Designing an antibody Fv against small archaeal modifier protein 1

A lone proline stands out in this site on small archaeal modifier protein 1, a mostly helical patch where glutamates and aspartates mingle with leucines and alanines. All the structures here are computed, and the binding outcomes are calculated from them rather than measured.

Target sequence: MNWKLFADLAELAGDKHVSVDVEDGATVEDALEALLADRPALEDRVLEDGELRSQINILRNGTNVLTQEEGLETDLEAGDELALFPPVSGG

Starting Fv: VH: QVQLVQSGAEVKKPGASVKVSCKASGYTSTSNLFHWVRQAPGQGLEWMGRIDLLVDLPKYAPRLQDRVTMTRDTSTSTVYMELSSLRSEDTAVYYCARDAPRTGIAYWGQGTTVTVSS VL: DVVMTQSPLSLPVTLGQPASISCKSSQSLLYLSGNNRLHWFQQRPGQSPRRLIYKASNRDSGVPDRFSGSGSGTDFTLKISRVEAEDVGVYYCMQHLSSTYTFGQGTRLEIK

This is the structural model for those sequences.
Amino acid sequence: MNWKLFADLAELAGDKHVSVDVEDGATVEDALEALLADRPALEDRVLEDGELRSQINILRNGTNVLTQEEGLETDLEAGDELALFPPVSGG
Amino acid sequence: QVQLVQSGAEVKKPGASVKVSCKASGYTSTSNLFHWVRQAPGQGLEWMGRIDLLVDLPKYAPRLQDRVTMTRDTSTSTVYMELSSLRSEDTAVYYCARDAPRTGIAYWGQGTTVTVSS
Amino acid sequence: DVVMTQSPLSLPVTLGQPASISCKSSQSLLYLSGNNRLHWFQQRPGQSPRRLIYKASNRDSGVPDRFSGSGSGTDFTLKISRVEAEDVGVYYCMQHLSSTYTFGQGTRLEIK
């Protein structure tokens, strides 16, 4: 599963692209947990007390999972691309 | 097959600094997160902080952040903990620890005894 | 930040009898996917700590099946179904919900 990281998230991770391994039937949440485990410097920027910060945006193949799909419970498929955006405006 | 080997015991005077090393060997698939945990004689475990081997952005326990510095040398797979302005209450065994992927601390070094005495 | 409270702090047990150790956190340890960021460690006399249980209930490789973990949110339990002489030591719970980690005070298990 491939993550694209934007703005200061790329700097904190040390890379704009991070690949993570997830099992068949994985959700967006599983992929996010794998990303944060591999790049722990992201955690405080993305989460607060183990929960996703309200202005973080996640796209699956260009679709915002939080507003247009099942949020973190959205199922992933082989070949999906994920993007993580910080809470700053723009867009 | 994961192994963490720490530097040897140290005896220091109050006010000095100590630097302990931890060299990692063996395979770990996704985690490069290392921790330092200390244990004063007869006491419990105290987390001191963490550092990622690949990204130099350490995080320290608030009670120690003014005195602790953690660094790493990626080329030798070695992490370091330096504690300054030593006091007698800093006498402890200092453990290096490493995460397993997604499951937190799983591997521990042998410990390094630091004795602070006048 | 997150305070971890273990009870009892001292646990004398007769060989072959069960033992139960409680760990309570000052806030929920549920992380994103509902996994509890709570782990159990054993420290035998004179040794480094060893992980027993990760994510509240998963036994680590090589840990005997007499060890089990349970609980969720703020209340967690480590159980030993039949205590053996090799189980003597101090048991710690640990949370890593956020970037700062904390241990419980430890529970000293002894054979009486």

Numbering is sequential along each chain. At the start, heavy-chain Leu33 rests against that proline, target Pro40, while the first light-chain loop covers target Glu29, Glu33, Glu43 and Leu47.

The first variant combines heavy-chain Arg102Tyr with light-chain Asn36Ser/Arg37Leu, and is predicted to bind far worse. Heavy-chain Arg102 originally lies against target Ala34 and Ala37 and hydrogen-bonds to the Asp21 backbone. Light-chain Arg37 forms a salt bridge with target Glu43, while its neighbor Asn36 has no stable contact. The variant has no reliable pose, but losing two positive charges beside an acidic surface may be costly.

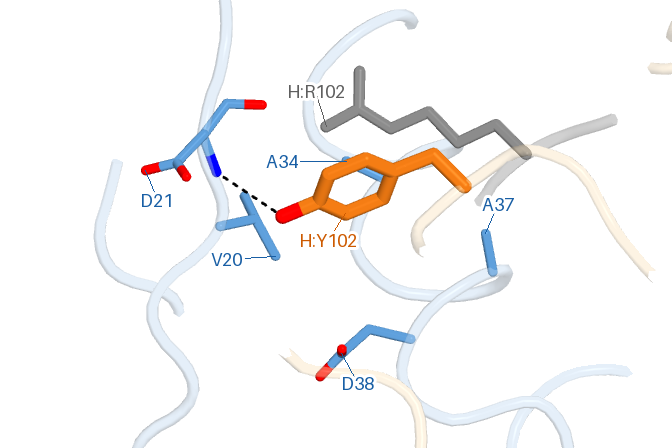
Heavy-chain Arg102Tyr, with the old side chain gray, the new one orange, and target residues including Asp21, Ala34 and Ala37 blue. Dashes in these pictures mark polar contacts in a single prediction; some don't hold up in repeat predictions, and the text doesn't count them.

As I read the prediction, light-chain Tyr31Val/Leu32Lys is a large loss for binding. Tyr31 covers target Glu33, Leu47 and Gly50 and hydrogen-bonds to Glu43, while light-chain Leu32 sits against target Glu29, Leu32 and Leu47. No convincing complex emerges. Shrinking the ring and charging its neighbor plausibly spoils the fit to those leucines.

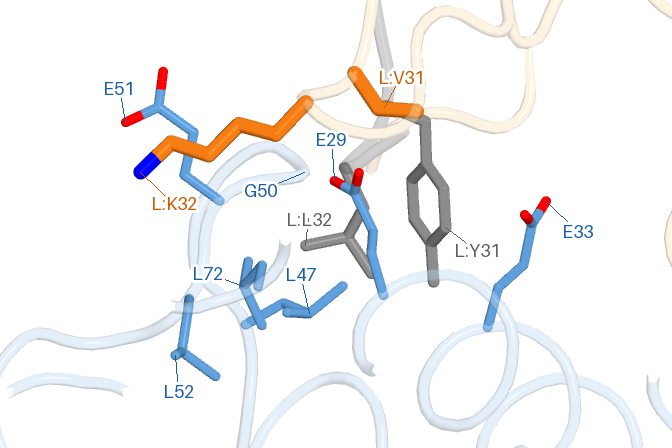
Light-chain Tyr31Val/Leu32Lys laid onto the earlier pose, near target Glu29, Glu33 and Leu47.

With light-chain Asn35Thr/Arg37Leu, the modelled grip is far looser than the starting design's. These mutations replace the amide that hydrogen-bonds to target Glu33 and the charge that pairs with Glu43, and the new pose is uncertain. Arg37Leu has now appeared in two losses, though never alone.

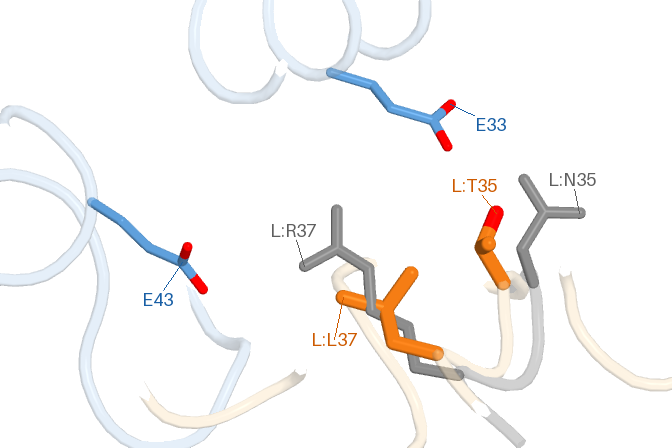
Light-chain Asn35Thr/Arg37Leu beside target Glu33 and Glu43.

Heavy-chain Leu33Phe with light-chain Tyr31Asn/Lys55Asp/Leu97His makes predicted binding far worse. This alters the packing on target Pro40, Leu47, Asp49 and Gly50 all at once, and puts an acid where light-chain Lys55 pairs with target Glu33. Repulsion is a reasonable suspect, but with four mutations and no dependable pose I cannot divide the blame.

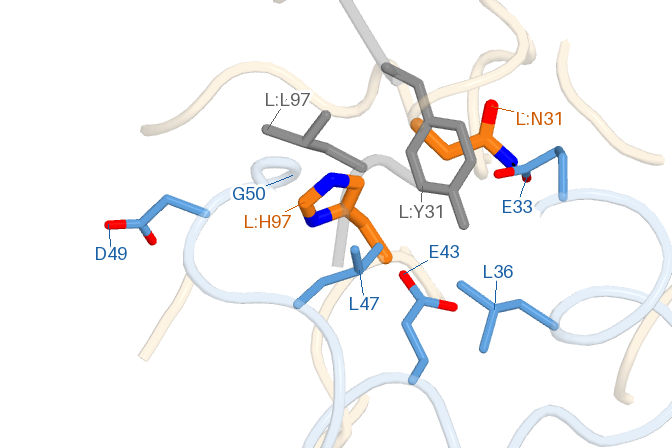
Light-chain Tyr31Asn/Leu97His near target Glu33, Glu43, Leu47 and Asp49.

The way I see it, light-chain Leu32Lys/Ser99Lys is a large computed loss. Ser99 originally hydrogen-bonds to target Asp44, so lysine might seem a natural partner, yet the variant finds no clear placement. Leu32Lys again puts a charge against the target's leucines, which suggests that even an acidic site needs nonpolar cover in places.

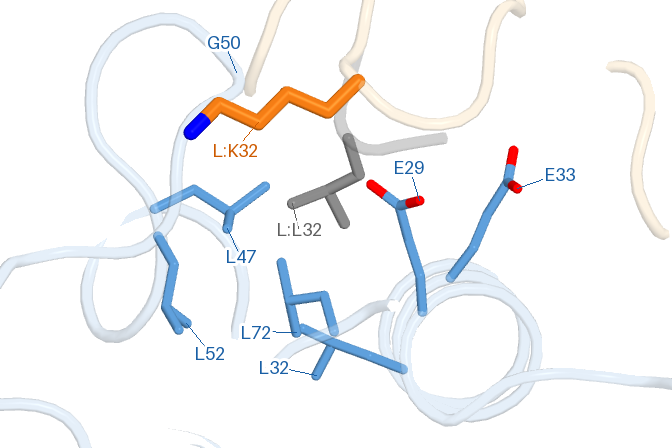
Light-chain Leu32Lys laid onto the earlier pose, near target Glu29, Leu32 and Leu47.

The variant with heavy-chain Leu57Ile and light-chain Leu97Ser has a looser predicted grip. Heavy-chain Leu57 only grazes target Leu12 and Ala41, whereas light-chain Leu97 lies against target Asp49 and Gly50. Serine may be too small to replace that packing, though the new contacts are uncertain. The starting design remains the running best.

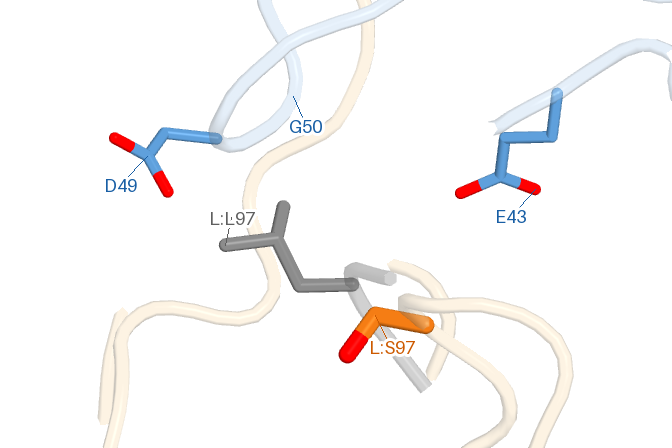
Light-chain Leu97Ser near target Glu43, Asp49 and Gly50.

Heavy-chain Asn32Pro/Arg50Val is predicted to make the Fv bind better, and becomes the running best. Asn32 has no lasting contact, but the new proline packs against target Pro40. Meanwhile, valine gives up Arg50's hydrogen bond to that residue's backbone, and light-chain Tyr31 loses its bond to target Glu43. I infer that contact between the nonpolar rings may outweigh those losses.

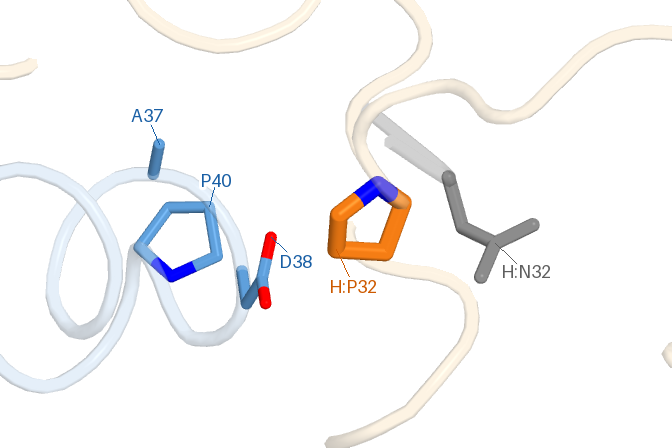
Heavy-chain Asn32Pro beside target Ala37, Asp38 and Pro40.

I read heavy-chain Pro32Asp/Asp52Leu as a large loss in predicted binding. It removes the new proline contact and replaces an aspartate at the edge of target Pro40 and Ala41, leaving no trustworthy pose. A carboxylate at heavy-chain position 32 probably suits neither the target's proline nor its nearby Asp38.

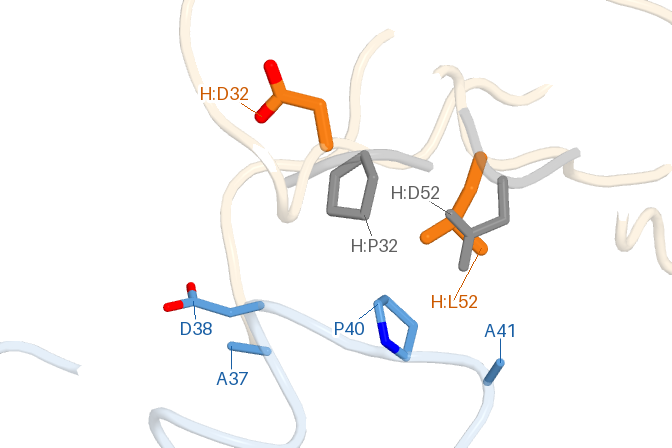
Heavy-chain Pro32Asp/Asp52Leu laid onto the earlier pose, near target Asp38, Pro40 and Ala41.

Heavy-chain Leu53Ile/Arg102Tyr with light-chain Ser33Lys gives a tighter modelled grip, and all three carry forward. Tyr102 gives up arginine's bond to target Asp21 but keeps the packing on Ala34 and Ala37 and extends it to Glu33. Light-chain Lys33 retains the backbone hydrogen bond to target Glu29, trading serine's side-chain bond for packing on Glu29 and Asp30 and a salt bridge to Asp30. Heavy-chain position 53 has no steady contact either way.

Nearby, light-chain Tyr31 shifts from target Glu33 to Glu43, regaining its hydrogen bond, and light-chain Leu32 loses a backbone bond to target Gly50. The new charge pair and broader packing could both help. Arg102Tyr is evidently tolerated here, which casts suspicion on its companions in the first variant.

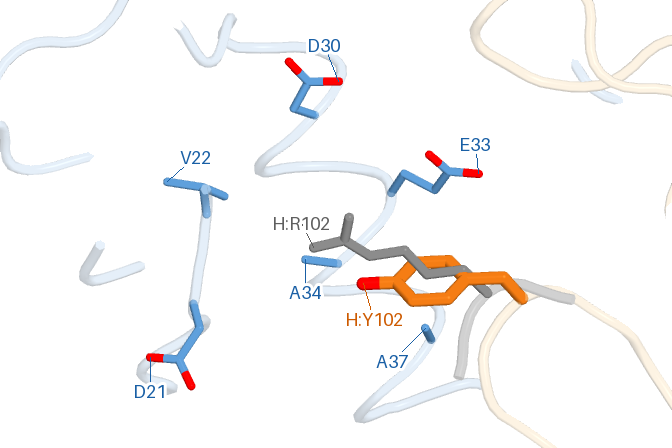
Heavy-chain Arg102Tyr near target Asp21, Glu33, Ala34 and Ala37.

Heavy-chain Pro32Leu with light-chain Gln27Asn/Lys33Arg makes computed binding far worse. Gln27 merely brushes target Asp49, so the likelier causes are losing the rigid ring against target Pro40 or reshaping the charge that meets Asp30. Without a reliable pose, I cannot separate them.

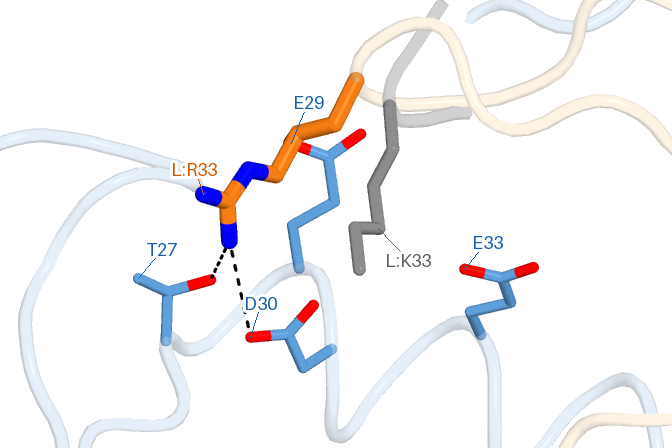
Light-chain Lys33Arg near target Glu29, Asp30 and Glu33.

To my eye, light-chain Leu32Trp/Lys33Leu is a large predicted loss. Tryptophan keeps contact with target Leu32, Glu33 and Leu47, leaves Glu29, and reaches Leu52 and Leu72. The new leucine rests on target Glu29 and Glu33, without lysine's salt bridge to Asp30 or backbone bond to Glu29. Heavy-chain Tyr102 also exchanges its packing on target Glu33 for a bond to the Asp21 backbone. The added hydrophobic contact apparently cannot repay the lost polar pairing.

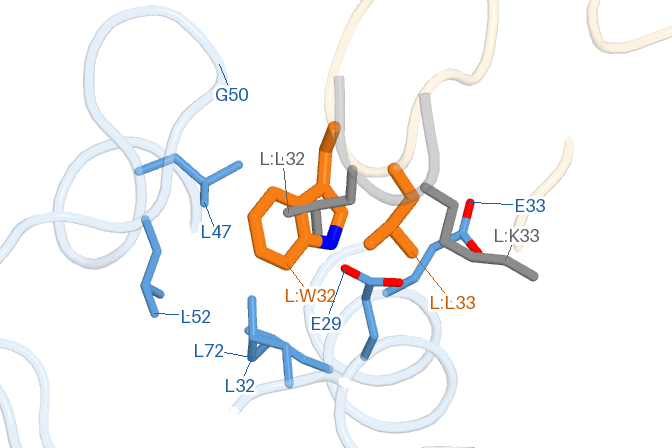
Light-chain Leu32Trp/Lys33Leu near target Glu29, Glu33, Leu47, Leu52 and Leu72.

The light-chain Leu30His/His96Asp variant's predicted grip is tighter, making it the running best. Position 30 skims target Asp49 and Gly50 both before and after, and position 96 has no stable contact in either form. The contacts do not explain this gain. Light-chain Arg37 even loses its salt bridge to target Glu43, so that bridge alone may not account for the earlier Arg37Leu results.

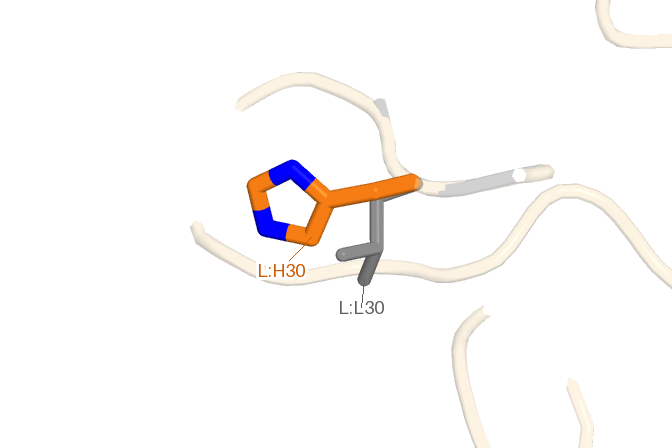
Light-chain Leu30His, with no target residue close enough to draw.

Heavy-chain Val50Arg/Ala100Glu with light-chain Ser98Thr/Thr100Pro is expected to bind better, and all four are kept. The restored heavy-chain Arg50 lightly touches target Pro40 and Asp44, where valine makes no steady contact. Light-chain Thr98 gains a hydrogen bond to target Asp49 that serine lacks. Neither chain's position 100 engages the target, before or after. The new bond may help, as may changes in loop shape, and valine is clearly not required at heavy-chain position 50.

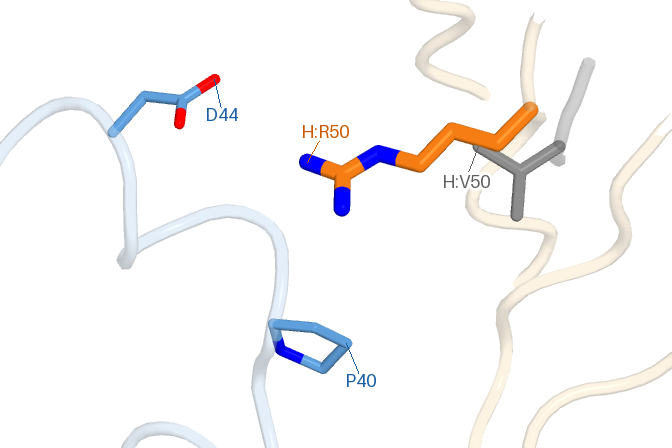
Heavy-chain Val50Arg beside target Pro40 and Asp44.

I take heavy-chain Asp52Ile with light-chain Thr98Leu as a large loss in modelled binding. In the running best, Asp52 hydrogen-bonds to the backbone of target Ala41, whereas isoleucine only packs against Pro40 and Ala41. Light-chain Leu98 hardly reaches target Asp49, and light-chain Leu97 loses its packing there too. Both sites seem to favor polar groups that a hydrocarbon cannot replace.

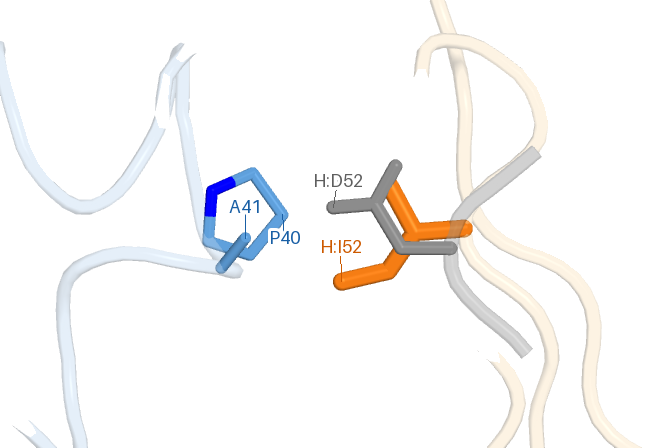
Heavy-chain Asp52Ile beside target Pro40 and Ala41.

With heavy-chain Asp52Tyr/Tyr102Asn and light-chain Tyr31Glu, the computed grip is far looser, and no credible pose emerges. The mutations replace the aspartate bonded to target Ala41, remove the ring covering Ala34 and Ala37, and put an acid beside Glu43. Any of these could hurt.

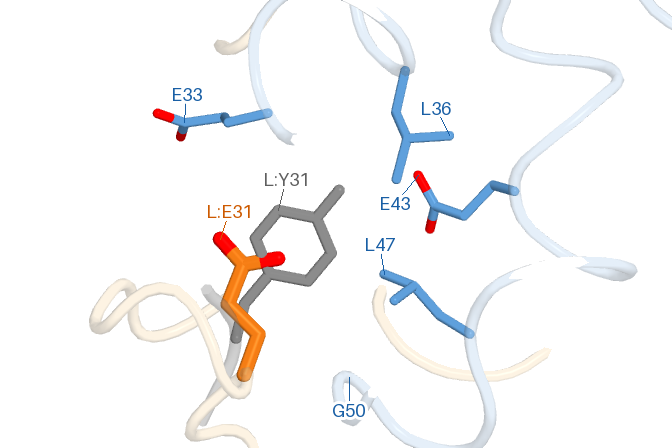
Light-chain Tyr31Glu laid onto the earlier pose, near target Glu43, Leu47 and Gly50.

The overall best carries heavy-chain Asn32Pro/Leu53Ile/Ala100Glu/Arg102Tyr and light-chain Leu30His/Ser33Lys/His96Asp/Ser98Thr/Thr100Pro. It is predicted to bind far better than the start, with a confidently modelled interface.

Its sequence: VH: QVQLVQSGAEVKKPGASVKVSCKASGYTSTSPLFHWVRQAPGQGLEWMGRIDILVDLPKYAPRLQDRVTMTRDTSTSTVYMELSSLRSEDTAVYYCARDEPYTGIAYWGQGTTVTVSS VL: DVVMTQSPLSLPVTLGQPASISCKSSQSLHYLKGNNRLHWFQQRPGQSPRRLIYKASNRDSGVPDRFSGSGSGTDFTLKISRVEAEDVGVYYCMQDLTSPYTFGQGTRLEIK

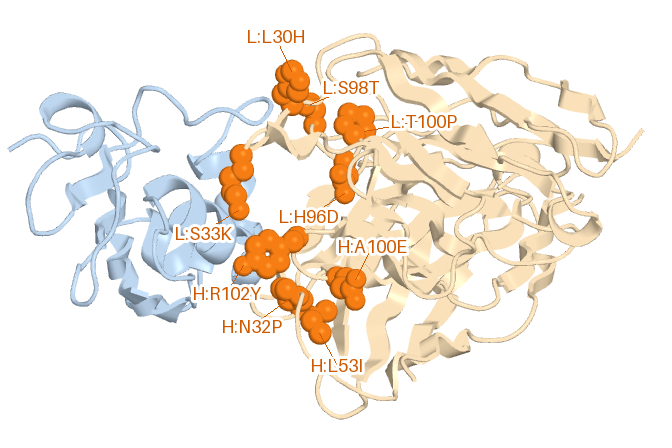
The whole final complex, with the target pale blue, the binder pale orange, and side chains that differ from the start as orange spheres.

For this target, the predictions favor compact nonpolar side chains at heavy-chain Pro32 and Leu33 against target Pro40, with heavy-chain Leu54 against target Arg39. They favor tyrosine at heavy-chain 102 over target Ala34 and Ala37, and at light-chain 31, where the ring covers target Leu47 and the hydroxyl can meet Glu43. Light-chain Leu32 suits the target's leucines. Around this packing, they favor well-placed polar partners: light-chain Lys33 for target Asp30 and Glu33, heavy-chain Lys59 for target Asp44, light-chain Thr98 for target Asp49, and heavy-chain Asp52 for the target's Ala41 backbone.

They disfavor variants that remove those tyrosines, charge light-chain position 32, shrink light-chain Leu97, replace heavy-chain Pro32, or swap light-chain Arg37 or the tested polar partners for hydrocarbons. Because every variant changes several residues, each single-position preference remains an inference.